User: The target is a bacterial methylated-DNA--protein-cysteine methyltransferase.

Target sequence: MESNKKSEYKDMPSVLGVIRLVATDAGLAAILWEGEDYTRTKLSVPERNDQNPILLKTEQQLTEYFAKTRTTFDIPLDFSGTEFQKKVWKALLNVPFGKTITYGGLAKILGDIKAVRAVGGALNKNPVAIIVPCHRIVGATGKMVGFAGGIANKTILLNLENKYKMPSLFDQ

Starting nanobody, with both chains numbered sequentially: QVQLVESGGGLVQAEGSLRLSCLVSGDTSDVLFMGWYRQAPGKQREFVARIIILDGTTYADSVRGRFTISKDNSKKTLYLQMGSLQPEDTAVYYCRLGKKKLYWGQGTQVTVSS

In silico complex, binder last:
């Protein structure tokens, strides 16, 4: 059981709202949206530390990603989950910036085309959104289907990777 | 460089409705998101609702289905339509705006009588 590890957090503003970055000694453990059910991480209540080196590195790389000057991440990750979940999340790391695959495609890569439903469950439990790119997994017709952070967040991330300029909230 | 002015608070009977407004003045370029937060006496300030680009909205579980966040881009105004109000919704409500920095309004009191 990997629950209740000591962890620290830092919050940052983003085009997705305020996001909370959570790290353990071993690496980045979670990226959470404000208003999300934080108990899904199974971490102890994290302590704020705006000077945590992993969190500072994460914040810098996410800032570059949102500014469209970074397409890959170099951040140690500390996954907490079942062996199947970790297998799915590690496979996601191989889906390149600006590309998408289907849920069935991911299940096939994992060696079990029948596992589509289980793959979807693991994506919904992704603890490290954005860096583990579950937003790059789409429905068979290309339709935008469920995403733990909401369909709007998924759409924003896909549009960002398609090199569109993101408008200000009041630009319309 | 922005200012946020909330309005629309007041006293309302349980099961009633109220609409809060937050007028944004100053530089509205590069606004990432806006939201509503609230703080009841003796409690920590808590998230209520957030709106991001593409009309992406998120609500705290305690208000989902009862409150609606929206905006009017031409008026530079954020709204919170509050329905089915209960005494536990009594709080000071704050407007929040995210750019590179976070900005807060001064708050507006909402009091729900039983």

Model: All structures and effects here come from computation, not experiment.

User: What do Leu32Ile and Phe33Trp, together in the binder's CDR1, do to binding?

Model: Predicted binding is about unchanged. Neither version has a reliable pose, so there are no contacts to compare. The starting design remains the parent sequence, the best so far, on which each step builds.

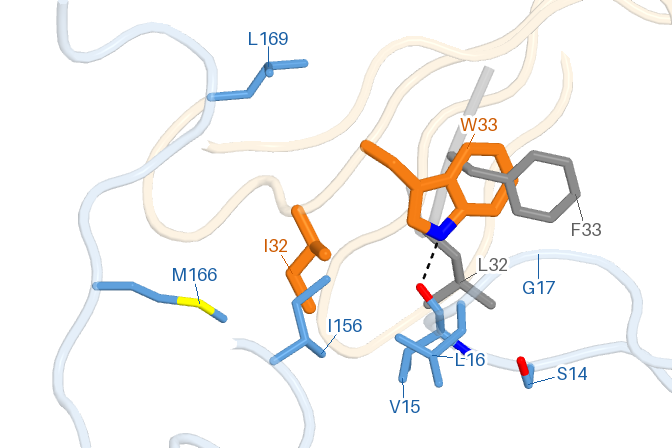
Leu32Ile and Phe33Trp near target Ser14, Val15 and Gly17, with old side chains gray, new ones orange and target residues blue. Throughout, dashed lines are the polar contacts of just the one model drawn; only those that persist from model to model count as bonds in the text.

User: Is Ile52Thr, in CDR2, predicted to bind more strongly?

Model: No, it appears comparable. With smaller, polar threonine, the binder's placement is still uncertain, and the edit is dropped.

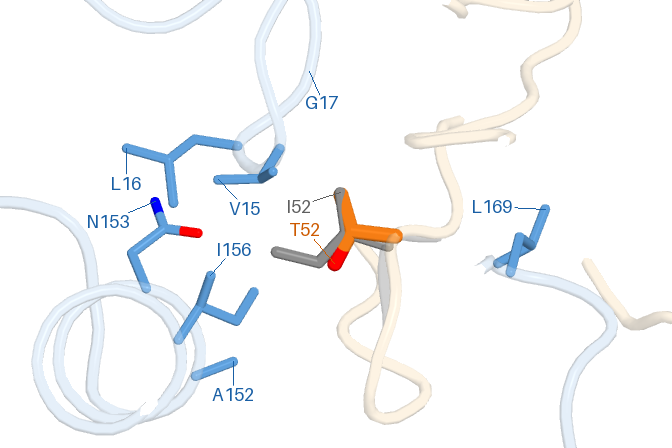
Ile52Thr near target Leu16, Asn153 and Ile156.

User: Is Ile52Leu a stronger or weaker binder than the parent sequence?

Model: Far stronger, by prediction. A defined pose emerges, with Leu52 against target Leu16 and the helix residue Ile156. Leucine branches farther from the backbone than isoleucine or threonine, which may suit this hydrophobic patch. The edit joins the parent sequence.

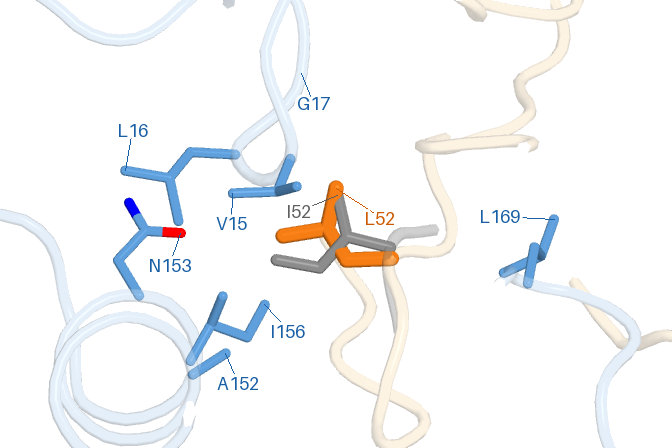
Ile52Leu near target Leu16, Asn153 and Ile156.

User: Does Phe33Leu, in CDR1, enhance affinity?

Model: No, predicted affinity is greatly diminished. Phe33 lies against target Pro13, Gly17 and Val18, whereas the variant has no dependable pose. Leucine probably cannot cover that surface as the broad ring does. Phe33 stays.

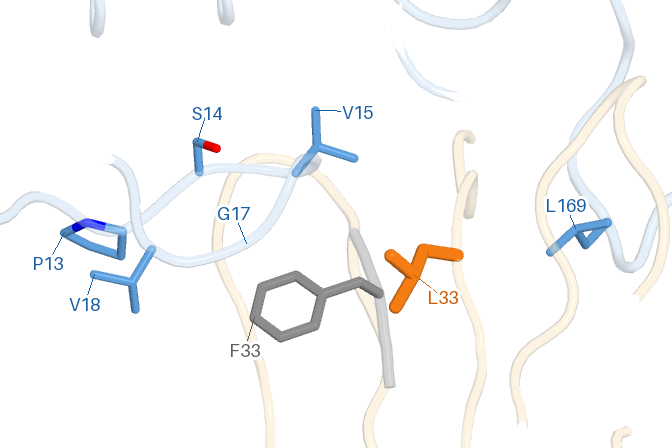
Phe33Leu near target Pro13, Gly17 and Val18.

User: Is Asp30Ser, also in CDR1, good or bad news for binding?

Model: Neutral news, in the model. Asp30's backbone hydrogen bond to target Ser168 gives way to a glancing contact, and binder Arg50 loses its salt bridge to target Glu34. New contacts may compensate: binder Ile53 reaches target Met166 and Ser168, and binder Leu54 meets target Pro167. The parent sequence stands.

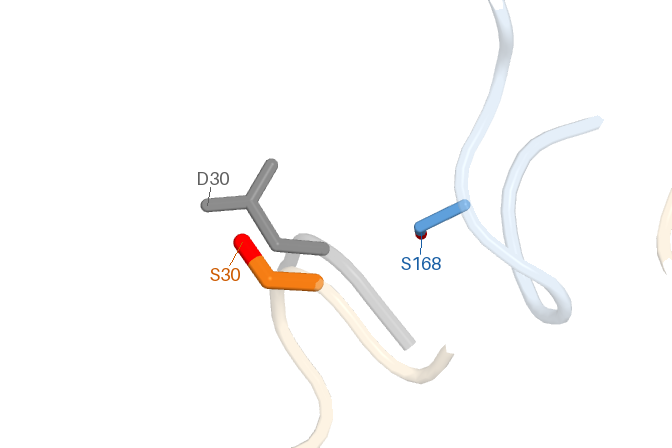
Asp30Ser beside target Ser168.

User: Does Asp30Leu weaken or strengthen the association?

Model: It is expected to do neither. Leucine keeps the backbone hydrogen bond to target Ser168, suggesting that this side chain matters little. Binder Ile53 again gains target Met166, and binder Arg50 again loses its salt bridge. Asp30 stays.

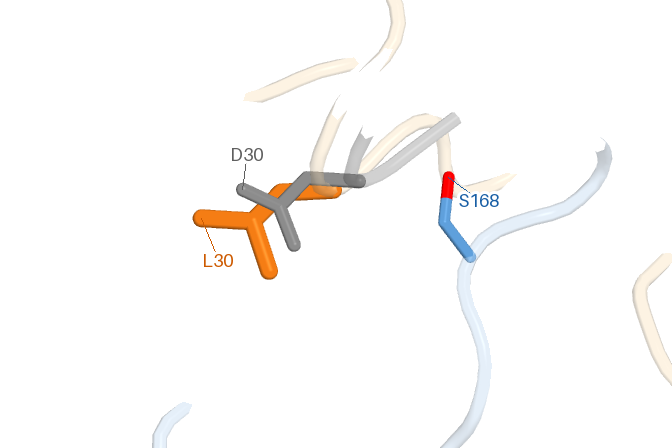
Asp30Leu beside target Ser168.

User: What consequence does Ile53Ser, in CDR2, have?

Model: Predicted binding becomes weaker. Ile53 rests against target Ile156 and Pro167; serine instead hydrogen-bonds to that proline's backbone and touches target Leu169. Binder Ile51 and Leu54 also gain target Leu169 and Met166, respectively, but this apparently cannot replace the lost hydrophobic bulk. Ile53 stays.

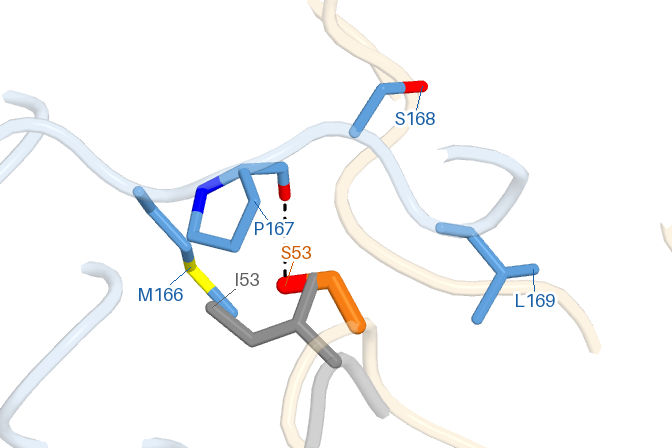
Ile53Ser near target Pro167 and Leu169, with the old binder laid onto the new pose.

User: Is Lys100Asp, in CDR3, predicted to bind more strongly?

Model: No, it appears comparable. Lys100 only grazes target Pro13, and aspartate makes no lasting contact, so the charge reversal is probably too peripheral to matter. It is not kept.

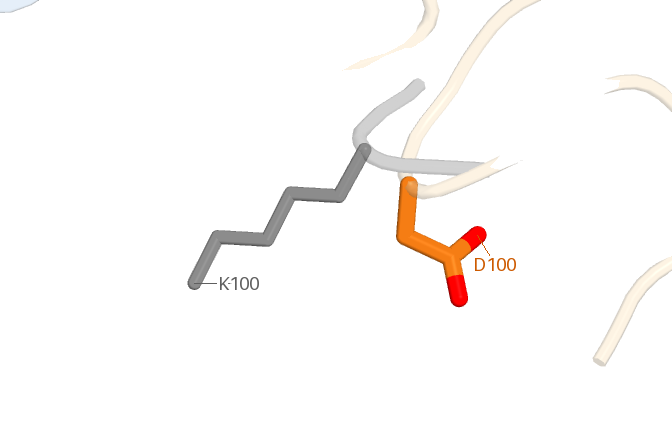
Lys100Asp, with no target residue close enough to draw.

User: Do Ile51Leu in CDR2 and Lys99Trp in CDR3 together make a stronger or weaker binder?

Model: Much weaker, by prediction. Ile51 only brushes target Leu169, as Lys99 does target Pro13, yet the variant can no longer be placed reliably. Such light contacts do not explain the loss, and neither edit can be blamed alone. Both are dropped.

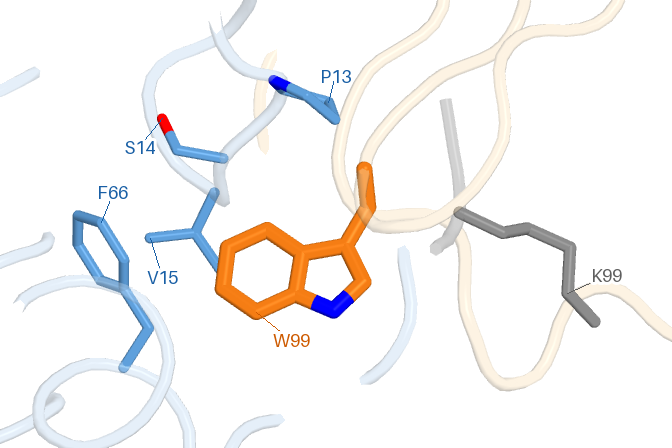
Lys99Trp near target Pro13, Ser14 and Val15, with the variant laid onto the earlier design's pose.

User: Does Leu52Thr with Ile53Asn show enhanced affinity over the parent sequence?

Model: No, computed affinity is diminished. Thr52 touches target Val15 instead of Leu16 and Ile156. Asn53 trades packing against target Ile156 and Pro167 for a hydrogen bond to that proline's backbone and contact with target Leu169. Binder Leu32 also loses target Val15, and binder Arg50 its hydrogen bond to target Glu34's backbone. Polar side chains seem poorly suited here, though this step cannot separate their effects. Neither is kept.

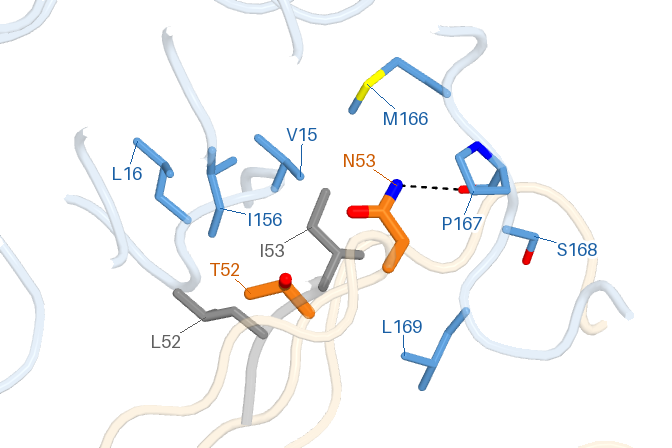
Leu52Thr and Ile53Asn near target Val15, Ile156, Pro167 and Leu169.

User: Is Val31Ile in CDR1, with Lys101Gln in CDR3, good or bad news?

Model: Good news: predicted binding rises. Ile31 keeps valine's backbone hydrogen bonds to target Ser168 and Leu169 and its packing against the latter, while also reaching target Phe170. Binder Ile51 gains target Leu169, and binder Ile53 gains target Met166. Position 101 has no stable contact before or after, so the larger Ile31 is a plausible cause, though it is not isolated. Both edits join the parent sequence.

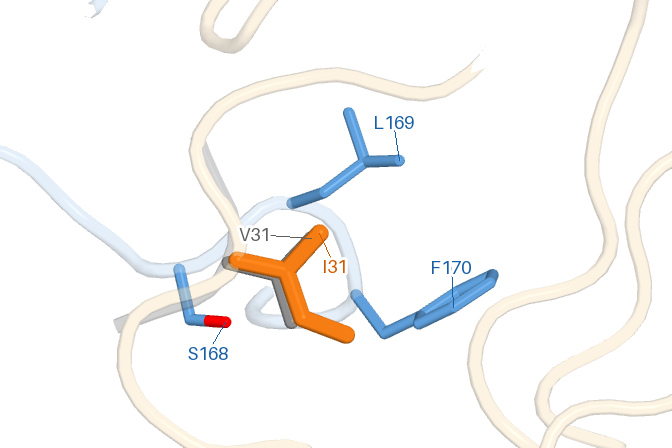
Val31Ile near target Ser168, Leu169 and Phe170.

User: Does Leu52Ile now weaken or strengthen the association?

Model: It greatly weakens the modelled association. Isoleucine still meets target Leu16 and Ile156, but binder Ile51 loses target Leu169 and binder Leu102 loses target Val18. Branching next to the backbone may shift how the binder sits. Leu52 stays.

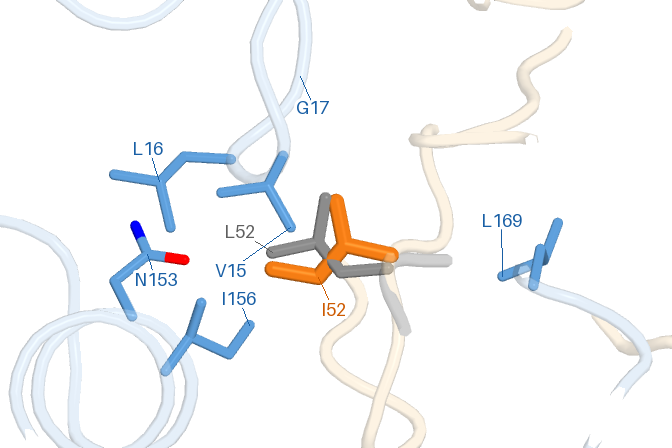
Leu52Ile near target Leu16, Ile156 and Leu169.

User: What does pairing Leu52Ile with Ile53Leu do?

Model: Predicted binding becomes far weaker. Position 52 keeps its partners, while Leu53 retains target Ile156 and Pro167 but exchanges Val15 and Met166 for Leu169. Binder Leu54 gains target Thr155, and binder Ile51 loses target Leu169. Leu52Ile alone is already costly, and a neighboring leucine apparently cannot rescue it. Both are dropped.

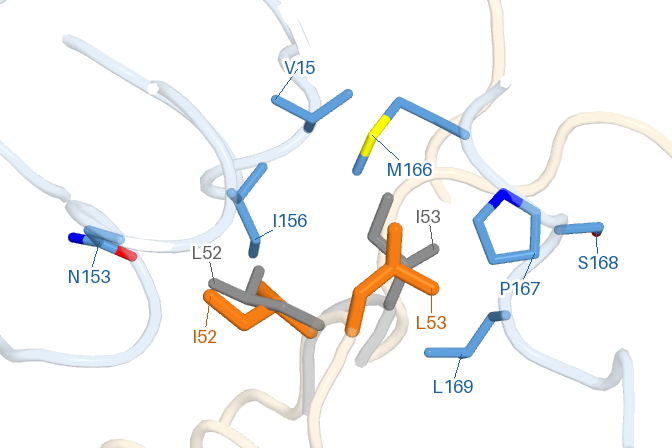
Leu52Ile and Ile53Leu near target Ile156, Met166, Pro167 and Leu169.

User: Is Arg96Tyr, in CDR3, predicted to bind more strongly?

Model: No, it is predicted to bind far more weakly. Arg96 forms a salt bridge with Glu34 in a target loop. Uncharged tyrosine cannot, and the pose becomes uncertain, suggesting that this charge pair anchors the binder. Arg96 stays.

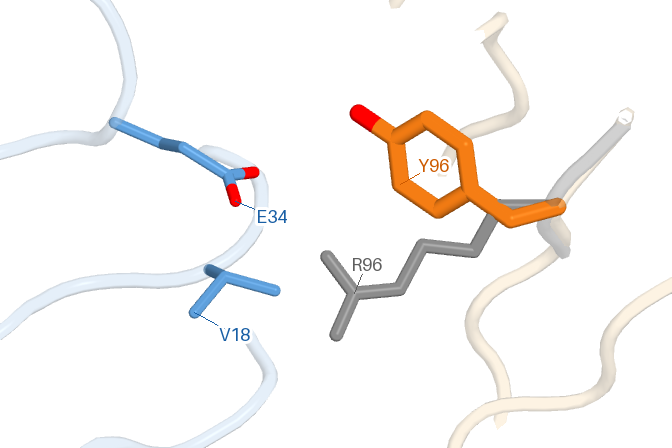
Arg96Tyr near target Val18 and Glu34, with the variant laid onto the earlier design's pose.

User: Is Leu54Tyr, in CDR2, a stronger or weaker binder than the parent sequence?

Model: Stronger, in the model. Leucine contacts only target Ile156; tyrosine keeps that and adds target Asn159, Met166 and Pro167. Its larger ring appears to span the helix and the following loop, outweighing binder Ile51's lost contact with target Leu169. The edit is kept.

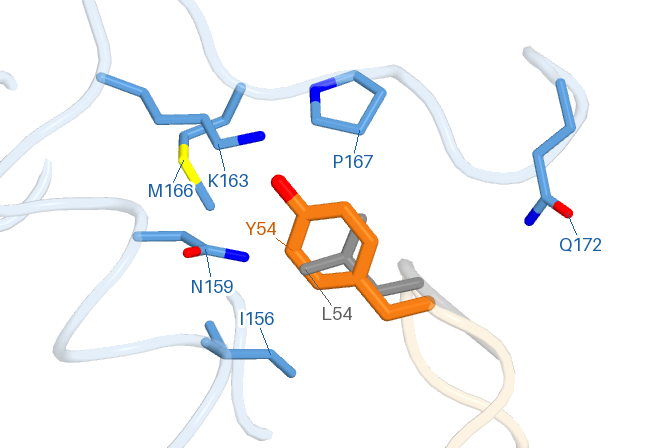
Leu54Tyr near target Ile156, Asn159, Met166 and Pro167.

User: Which design is best overall?

Model: The predictions favor this sequence: QVQLVESGGGLVQAEGSLRLSCLVSGDTSDILFMGWYRQAPGKQREFVARILIYDGTTYADSVRGRFTISKDNSKKTLYLQMGSLQPEDTAVYYCRLGKKQLYWGQGTQVTVSS

It carries Val31Ile, Ile52Leu, Leu54Tyr and Lys101Gln. Its predicted binding is far better than the starting design's, with moderate confidence in the interface.

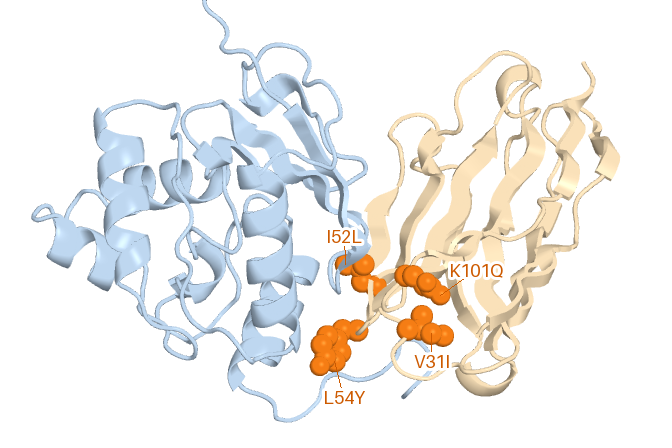
The final complex, with the target pale blue, the binder pale orange and side chains that differ from the start as orange spheres.

User: What does this target want from a binder?

Model: The predictions favor hydrophobic coverage by CDR2: leucine at 52 against target Leu16 and Ile156, then isoleucine at 53 and tyrosine at 54 across target Ile156, Met166 and Pro167. In CDR1, they favor phenylalanine at 33 over target Pro13, Gly17 and Val18, and probably isoleucine at 31 against target Leu169 and Phe170, with its backbone hydrogen bonds intact. Binder Arg96 supplies the positive charge for target Glu34. Binder positions 30 and 100 tolerate the edits tried.

The predictions disfavor isoleucine or threonine at binder position 52, small polar residues at 53, and losing the ring at 33 or the charge at 96. They also argue against combining Ile51Leu with Lys99Trp.